A lysine sits just ahead of a helix, in a loop with two prolines and a cysteine, on the target: a BON domain-containing protein from unclassified Acidobacteriota. The binder is a nanobody, numbered sequentially rather than by an antibody scheme. Every structure and outcome here comes from a prediction model, with nothing measured at the bench.

Target sequence: MSARRTGALLAAGVALLLMPGTAPAQSGAPPCKDALITRIVEARLAADREIGQFRIDVTTSDCVVTLRGCVESREQAKKAKELAKRLIKVKVKNELKVCTIAPRKPGTRSHRS

Starting nanobody: EVQLVESGGGLVQPGGSLTLSCAASGFTLDGLYLAWYRQAPGKKRELVAGVYGDIPLHYMDSVKGRFTISRDNAKNSVYLQMNSLRAEDTAVYYCAAQYVFRYDYDYWGQGTLVTVSS

Co-folded model of the target and the binder:
Amino acid sequence: MSARRTGALLAAGVALLLMPGTAPAQSGAPPCKDALITRIVEARLAADREIGQFRIDVTTSDCVVTLRGCVESREQAKKAKELAKRLIKVKVKNELKVCTIAPRKPGTRSHRS
Amino acid sequence: EVQLVESGGGLVQPGGSLTLSCAASGFTLDGLYLAWYRQAPGKKRELVAGVYGDIPLHYMDSVKGRFTISRDNAKNSVYLQMNSLRAEDTAVYYCAAQYVFRYDYDYWGQGTLVTVSS
Repeated sequence: MSARRTGALLAAGVALLLMPGTAPAQSGAPPCKDALITRIVEARLAADREIGQFRIDVTTSDCVVTLRGCVESREQAKKAKELAKRLIKVKVKNELKVCTIAPRKPGTRSHRS
Repeated sequence: EVQLVESGGGLVQPGGSLTLSCAASGFTLDGLYLAWYRQAPGKKRELVAGVYGDIPLHYMDSVKGRFTISRDNAKNSVYLQMNSLRAEDTAVYYCAAQYVFRYDYDYWGQGTLVTVSS
């Protein structure tokens, strides 16, 4: 019942299964460059003058971006999602919360300490 | 028909400068991750610099402040300005254009050799 039925790719018309004798299970083609997507989204958010001030955690799994952290309005949360989608068409889970005081990135505006 | 063509490699003395160019034909670079990689003989290929849209995403640590990646959408091209060259920069340099959310294929140039030697 195992990999020997891989030659039936043509006949079965169902999901392609197996590359006999090739690579281990992780040899399947990766669907997305999740780390690169994270870098792109992080750079896009950081470049925005309003959204870039917030500490927003960006993670990506199987082409799905998740935004976490605090912003200070629903409009800002919506803007962050739209910025994340602007350059690439990815699914974005918007888990940003509206917080009374959202943490800011250090040194984003002033050199005074 | 679809290709990336690198140019600008050559022999240069330590401390010198080169500009590498990469032109796309048969497709537009818009919407792709553009990168320069390099590979010295017997070594693994390594990412030197990358850009997406107008946002530089990466420079390897050893080239920061010396190399600059840029793009020109009107010329459908990406560039690598290389200053203060060192012997360890000797490698074949490859231009790449990649889809970010799909692995249909990566476009690669043929490579251009940069030799830094006194």

The first mutant changes Tyr99 to Asp and Tyr103 to Pro in CDR3. Neither tyrosine has assignable contacts, since the model cannot reliably place the starting nanobody. The mutant ranks higher and becomes the working design. Pro103 lies against target Pro31, Cys32 and Lys33, while Asp99 grazes that lysine. Shedding two bulky rings may let CDR3 approach the target loop, though neither mutation can be credited alone.

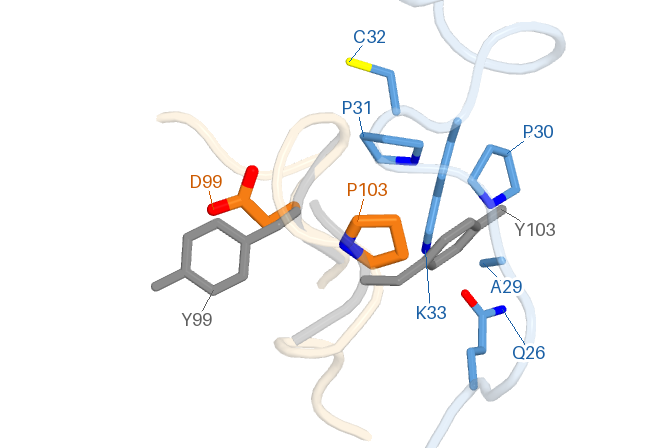
Tyr99 to Asp and Tyr103 to Pro near target Pro31, Cys32 and Lys33, with old side chains gray, new ones orange and target residues blue. Dashes in these pictures mark polar contacts in a single prediction; some don't hold up in repeat predictions, and the text doesn't count them.

Next, Phe101, which rests on target Cys32, Ile88 and Val90, goes to Leu. The ranking is about level, so Phe stays. Leucine reaches only Ile88, and binder Pro103 loses its packing on target Lys33. A smaller hydrophobic side chain apparently suffices.

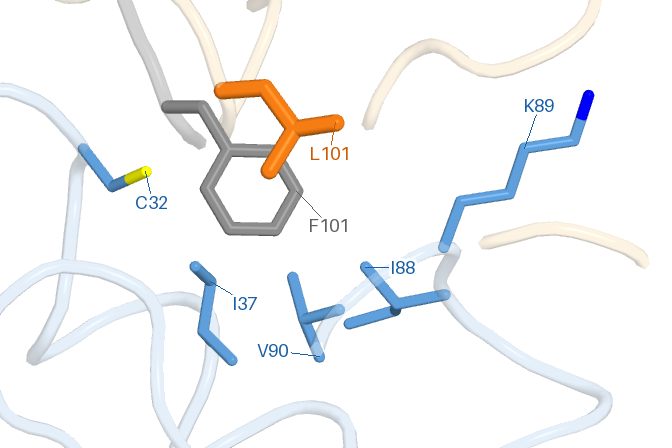
Phe101 to Leu beside target Cys32, Ile88 and Val90.

Binder Val100 touches target Leu36 and Ile37 and shares a backbone hydrogen bond with Lys33. Changing Val100 to Gln weakens predicted binding. No dependable pose remains, plausibly because a polar amide suits this greasy stretch of helix poorly.

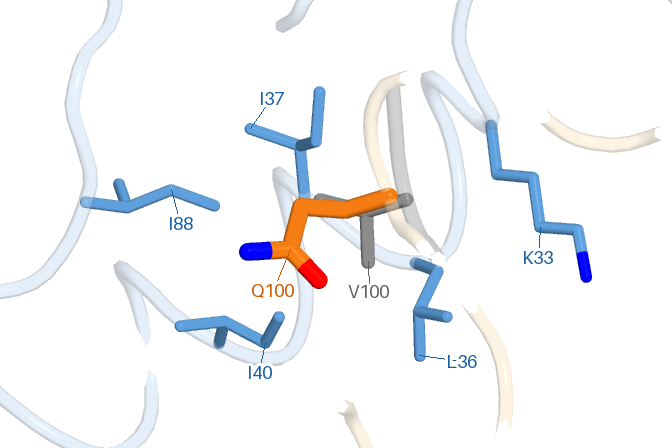
Val100 to Gln beside target Lys33, Leu36 and Ile37.

In CDR2, Tyr52 covers target Ile40, Leu87 and Ile88. The mutation Tyr52 to Ser is disfavored by the calculation, and the nanobody's placement becomes uncertain. Serine is probably too small and polar to replace a ring spanning these hydrophobic residues.

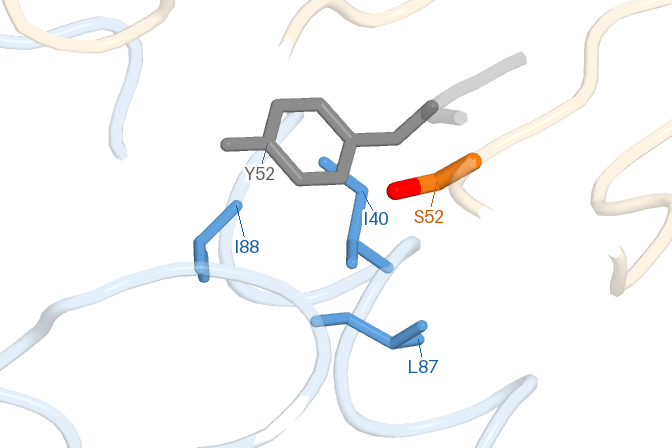
Tyr52 to Ser beside target Ile40, Leu87 and Ile88.

Tyr52 to Trp, Gln98 to His, Val100 to Met and Pro103 to Met come together. Gln98 only brushes target Lys33, whereas the others meet the hydrophobic patch or the proline loop. This mutant ranks lower, with no settled pose. Larger side chains may crowd the interface, but the cause is not isolated.

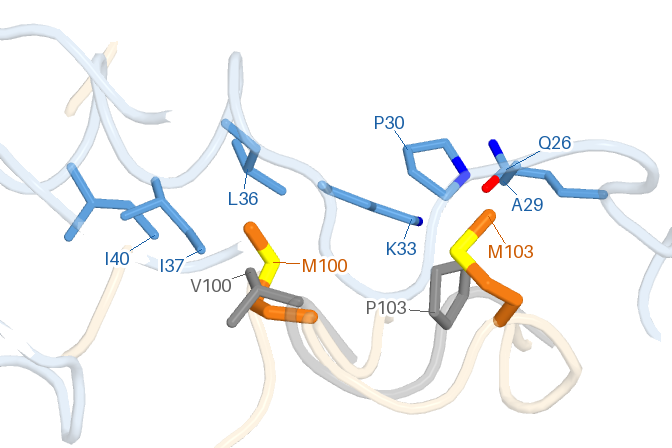
Val100 to Met and Pro103 to Met near target Pro30, Lys33, Leu36 and Ile37.

Another mutant combines Tyr33 to His in CDR1 with Tyr52 to His, Arg102 to Ile and Tyr107 to Phe. Binder Tyr33 leans on target Leu36, near the patch under Tyr52; Arg102 skims target Pro31, and Tyr107 has no lasting contact. By the model, it is less likely to bind. It cannot be placed reliably, perhaps because histidines cover hydrophobic surface less well than tyrosines.

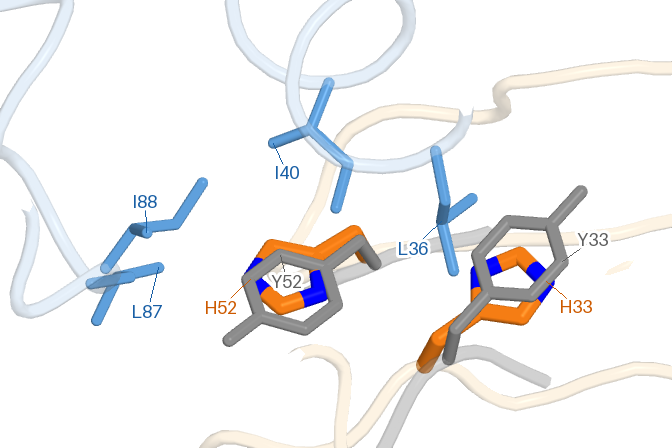
Tyr33 to His and Tyr52 to His near target Leu36, Ile40, Leu87 and Ile88.

Phe101 to Met replaces the ring lying on target Cys32, Ile88 and Val90. Predicted binding is much the same, and the mutation is not kept. Methionine holds the same partners in a shifted pose. Binder Tyr52 gains a hydrogen bond to the backbone of target Leu87 and Val100 reaches target Ile40, while Leu57 leaves target Ala43. As with leucine, hydrophobicity seems to matter more than aromaticity.

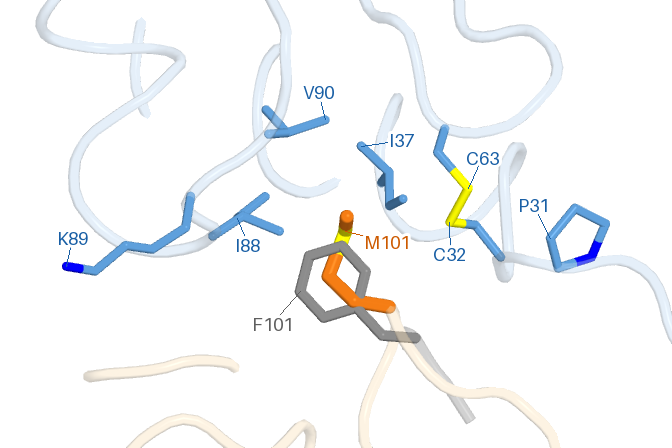
Phe101 to Met beside target Cys32, Ile88 and Val90.

Tyr33 to Val and Tyr52 to Pro replace the binder rings over target Leu36, Ile40, Leu87 and Ile88. The pair ranks far worse and yields no trustworthy pose. Lost hydrophobic coverage is a likely reason, and proline may also distort CDR2.

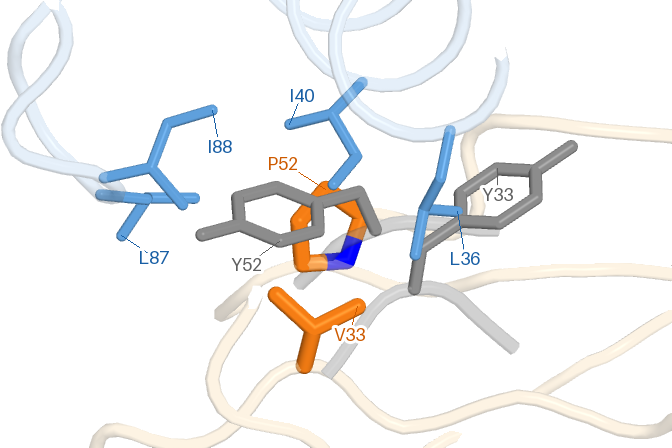
Tyr33 to Val and Tyr52 to Pro near target Leu36, Ile40, Leu87 and Ile88.

The next set is Tyr33 to Thr, Asp99 to Gln, Phe101 to Gln and Tyr107 to Ala. Of these, Tyr33 and Phe101 supply the packing, on target Leu36 and around Ile88 respectively. Predicted binding is weaker, and the pose is unresolved. Polar replacements at those two positions could explain it, though the other mutations may contribute.

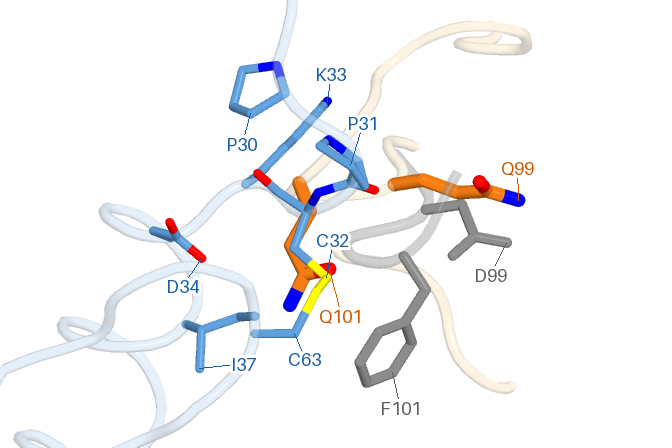
Asp99 to Gln and Phe101 to Gln near target Cys32, Lys33 and Ile37.

Val100 to Pro alters the residue that touches target Leu36 and Ile37 and bonds to the Lys33 backbone. The calculation favors it, making this the working design. Proline keeps those contacts and adds target Ile88. It has no backbone NH, but its carbonyl can still accept the hydrogen bond. The ring probably fits the hydrophobic surface more fully while stiffening CDR3.

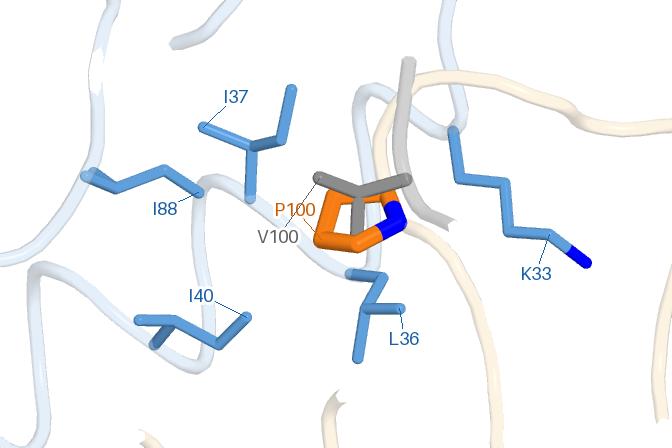
Val100 to Pro beside target Lys33, Leu36, Ile37 and Ile88.

Binder Pro103 now lies along the target loop from Pro30 to Lys33. With Pro103 to Gly, the ranking hardly moves, and proline is retained. The pose shifts as glycine makes backbone hydrogen bonds with target Pro31 and Lys33, Phe101 reaches target Ile37, and Asp104 meets target Pro30. These gains may offset the missing ring.

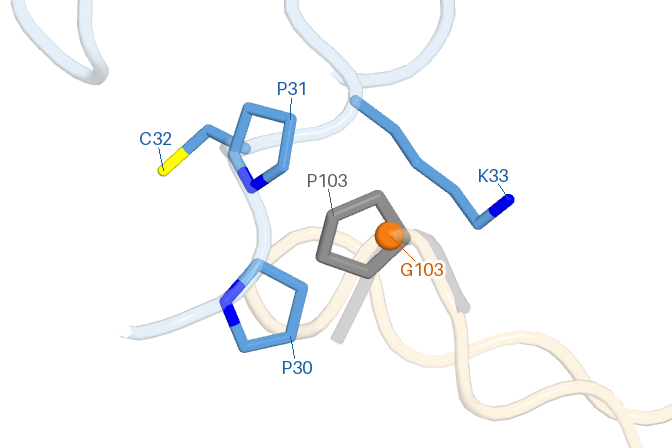
Pro103 to Gly beside target Pro30, Pro31, Cys32 and Lys33.

Pro56 to Val, Gln98 to Phe, Tyr105 to Leu and Asp106 to Asn are tried together. Beforehand, Asp106 forms a salt bridge with target Lys33, Gln98 grazes Lys33 and Leu36, and the other two have no consistent contact. The mutant ranks better, and all four mutations enter the working design.

In the shifted pose, target Lys33 lies against Phe98 and hydrogen bonds to Asn106 and the Leu105 backbone. Val56 just reaches target Ala43, Ile55 gains target Ala43 and Leu87, and Leu57 gains target Arg39. Binder Tyr33 and His58 let go of target Ile40 and Arg39, respectively. Enclosing the lysine and reseating CDR2 may both help, but the individual contributions are unknown.

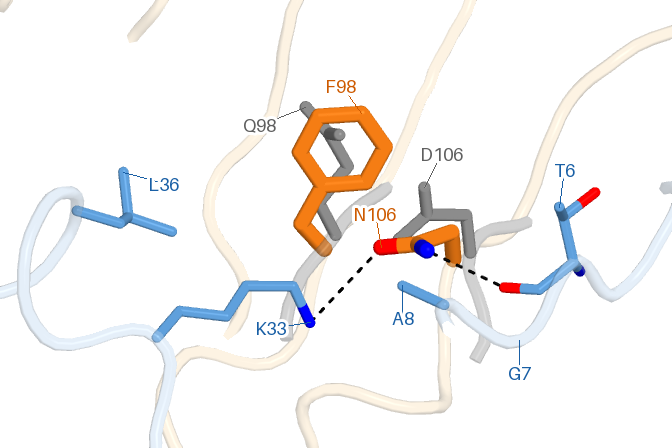
Gln98 to Phe and Asp106 to Asn near target Lys33 and Leu36.

On this background come Tyr52 to Trp, Val56 to Ser, Pro103 to Arg and Tyr107 to Gln. The main contacts involved are those of Tyr52 on the hydrophobic patch and Pro103 on target Pro30 through Cys32. Predicted binding is much weaker, without a clear pose. Tryptophan may be too bulky, and arginine may bring unwelcome positive charge near target Lys33.

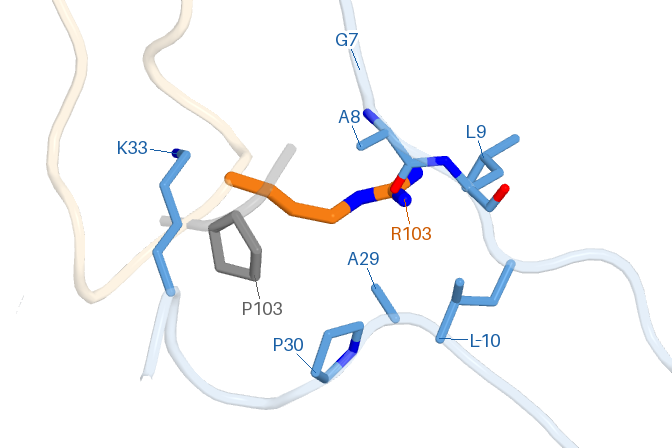
Pro103 to Arg near target Ala29, Pro30 and Lys33.

The following mutant carries Asp54 to Ser, Val56 to Ala, Pro103 to Ile and Tyr107 to Thr. Asp54 and Val56 lightly touch target Leu87 and Ala43, Pro103 lines the proline loop, and Tyr107 has no steady partner. It ranks lower. Ile103 bonds to the backbone of target Pro31 but packs against that residue alone, and the other new residues make no stable contact. As the pose moves, Ile55 loses target Arg44 and Leu87, and Leu57 loses target Arg39. Thinner packing by both CDRs is a plausible cause.

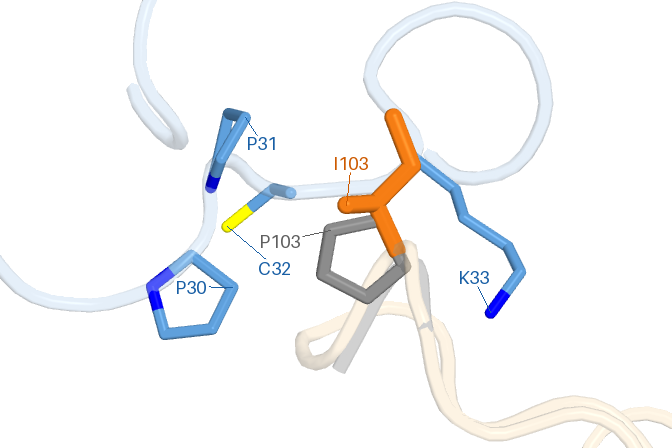
Pro103 to Ile beside target Pro30, Pro31 and Cys32.

Pro103 to Ser is paired with Asn106 to Asp, changing the ring on the target loop and an amide bonded to target Lys33. The calculation has no real preference, so the working design stands. Ser103 touches target Pro31 and hydrogen bonds to its backbone, Asp104 meets target Pro30, and Asp106 restores the salt bridge. One set of interactions seems to substitute for another.

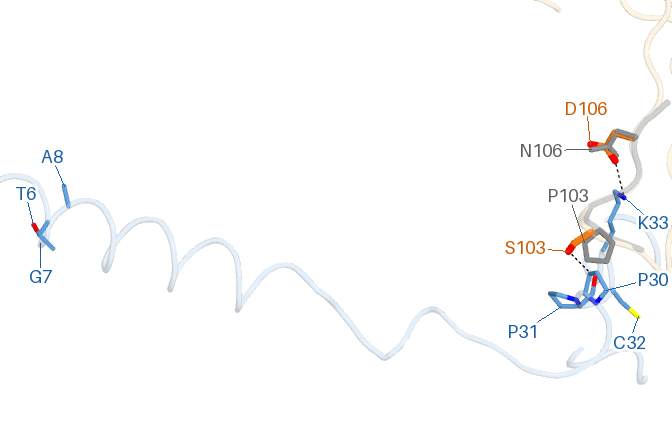
Pro103 to Ser and Asn106 to Asp near target Pro30, Pro31 and Lys33.

Tyr52 to Phe, Leu57 to Phe, Pro100 to Tyr and Asn106 to Thr all fall at the interface. Leu57 sits on target Arg39, Ile40 and Ala43, Tyr52 and Pro100 share target Ile88, and Asn106 bonds to the lysine. The model finds this mutant far less likely to bind and gives it no firm placement. Tyrosine in the compact space of Pro100 is one suspect among several.

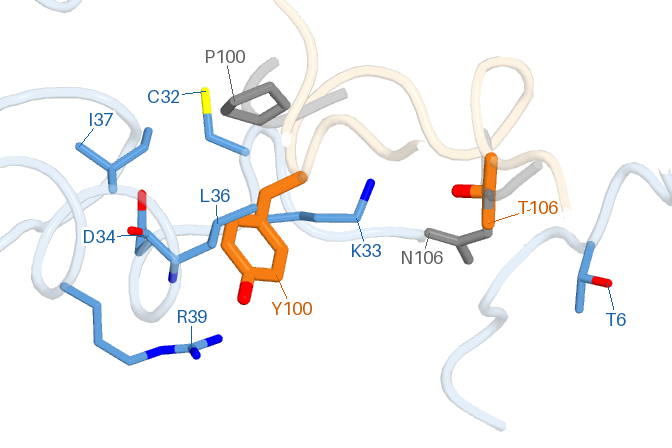
Pro100 to Tyr and Asn106 to Thr near target Lys33, Leu36 and Ile37.

Pro100 to Val and Asn106 to Asp restore two starting residues, where proline contacts target Leu36, Ile37 and Ile88 and both positions bond to Lys33. The result ranks far lower. The backbone bond survives and the salt bridge returns, but valine misses Ile88. The pose shifts, parting Leu57 from target Ala43 and Phe101 from target Ile37. Pro103 gains packing on the lysine, while Asp99 loses its backbone bond to it. Since Asp106 is tolerated alongside Ser103, losing Pro100 is the likelier cause.

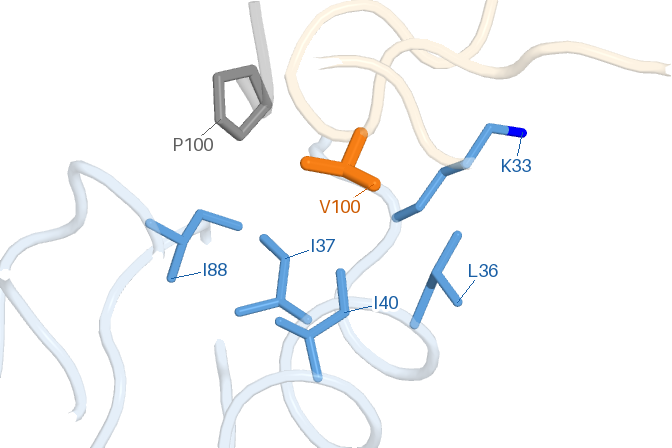
Pro100 to Val beside target Lys33, Leu36, Ile37 and Ile88.

Tyr52 to Asn, Pro100 to Tyr, Asp104 to Phe and Leu105 to Tyr form another set. Tyr52 and Pro100 cover the hydrophobic patch, the Leu105 backbone bonds to target Lys33, and Asp104 has no regular partner. The calculation strongly disfavors it, and no convincing pose emerges. A small polar residue at 52 and a large ring at 100 could each spoil the packing.

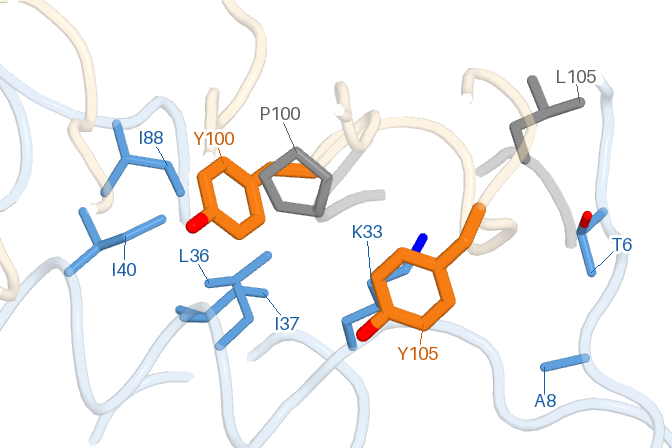
Pro100 to Tyr and Leu105 to Tyr near target Lys33, Leu36, Ile37 and Ile88.

Within CDR3, Pro100 to Trp joins Arg102 to Tyr, Pro103 to Tyr and Asn106 to Leu. The prolines lie against the target's helix and loop, while Asn106 and the Arg102 backbone bond to target Lys33. Predicted binding is far weaker, and the placement is unreliable. Three large aromatics probably cannot follow the same close path around the lysine, and a leucine side chain cannot hydrogen bond.

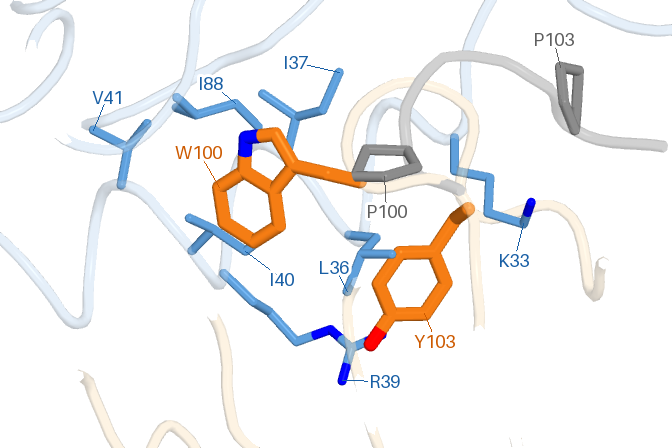
Pro100 to Trp and Pro103 to Tyr near target Lys33, Leu36, Ile37 and Ile88.

The best design overall carries Pro56 to Val, Gln98 to Phe, Tyr99 to Asp, Val100 to Pro, Tyr103 to Pro, Tyr105 to Leu and Asp106 to Asn. It ranks far higher than the start, and its interface is predicted with confidence.

Final nanobody: EVQLVESGGGLVQPGGSLTLSCAASGFTLDGLYLAWYRQAPGKKRELVAGVYGDIVLHYMDSVKGRFTISRDNAKNSVYLQMNSLRAEDTAVYYCAAFDPFRPDLNYWGQGTLVTVSS

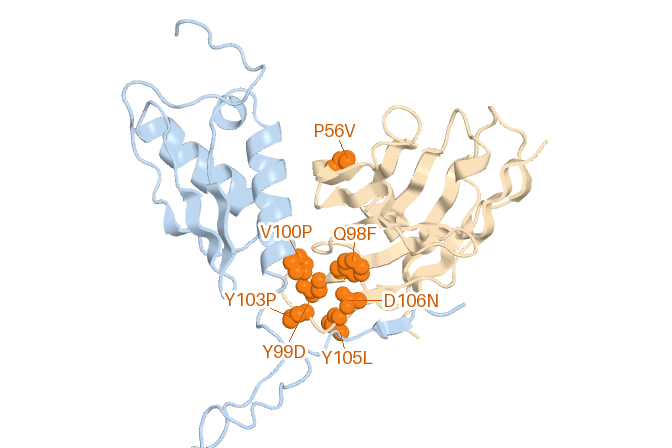
The final complex, with the target pale blue, the binder pale orange and side chains that differ from the start as orange spheres.

The predictions favor a binder that surrounds target Lys33 and covers the neighboring hydrophobic patch of Leu36, Ile37, Ile40, Leu87 and Ile88. Around the lysine, the binder offers the Phe98 ring, the backbone at 99, 100, 102 and 105, and a polar side chain at 106, where a salt bridge shows no clear advantage. On the patch, they favor compact proline at 100, tyrosine at 52 and a hydrophobic residue at 101, with Phe, Leu and Met ranking alike. Binder Tyr33, Ile55 and Leu57 extend that coverage, although none is tested alone. Against the target's proline loop, position 103 accepts Pro, Gly or, alongside Asp106, Ser.

The clearest things to avoid, by the model, are serine at 52, glutamine at 100 and giving up Pro100 for valine. Bulky residues at 100 or 103 and other replacements of binder Tyr33 or Tyr52 are also disfavored, though that evidence comes only from mutants with several changes at once.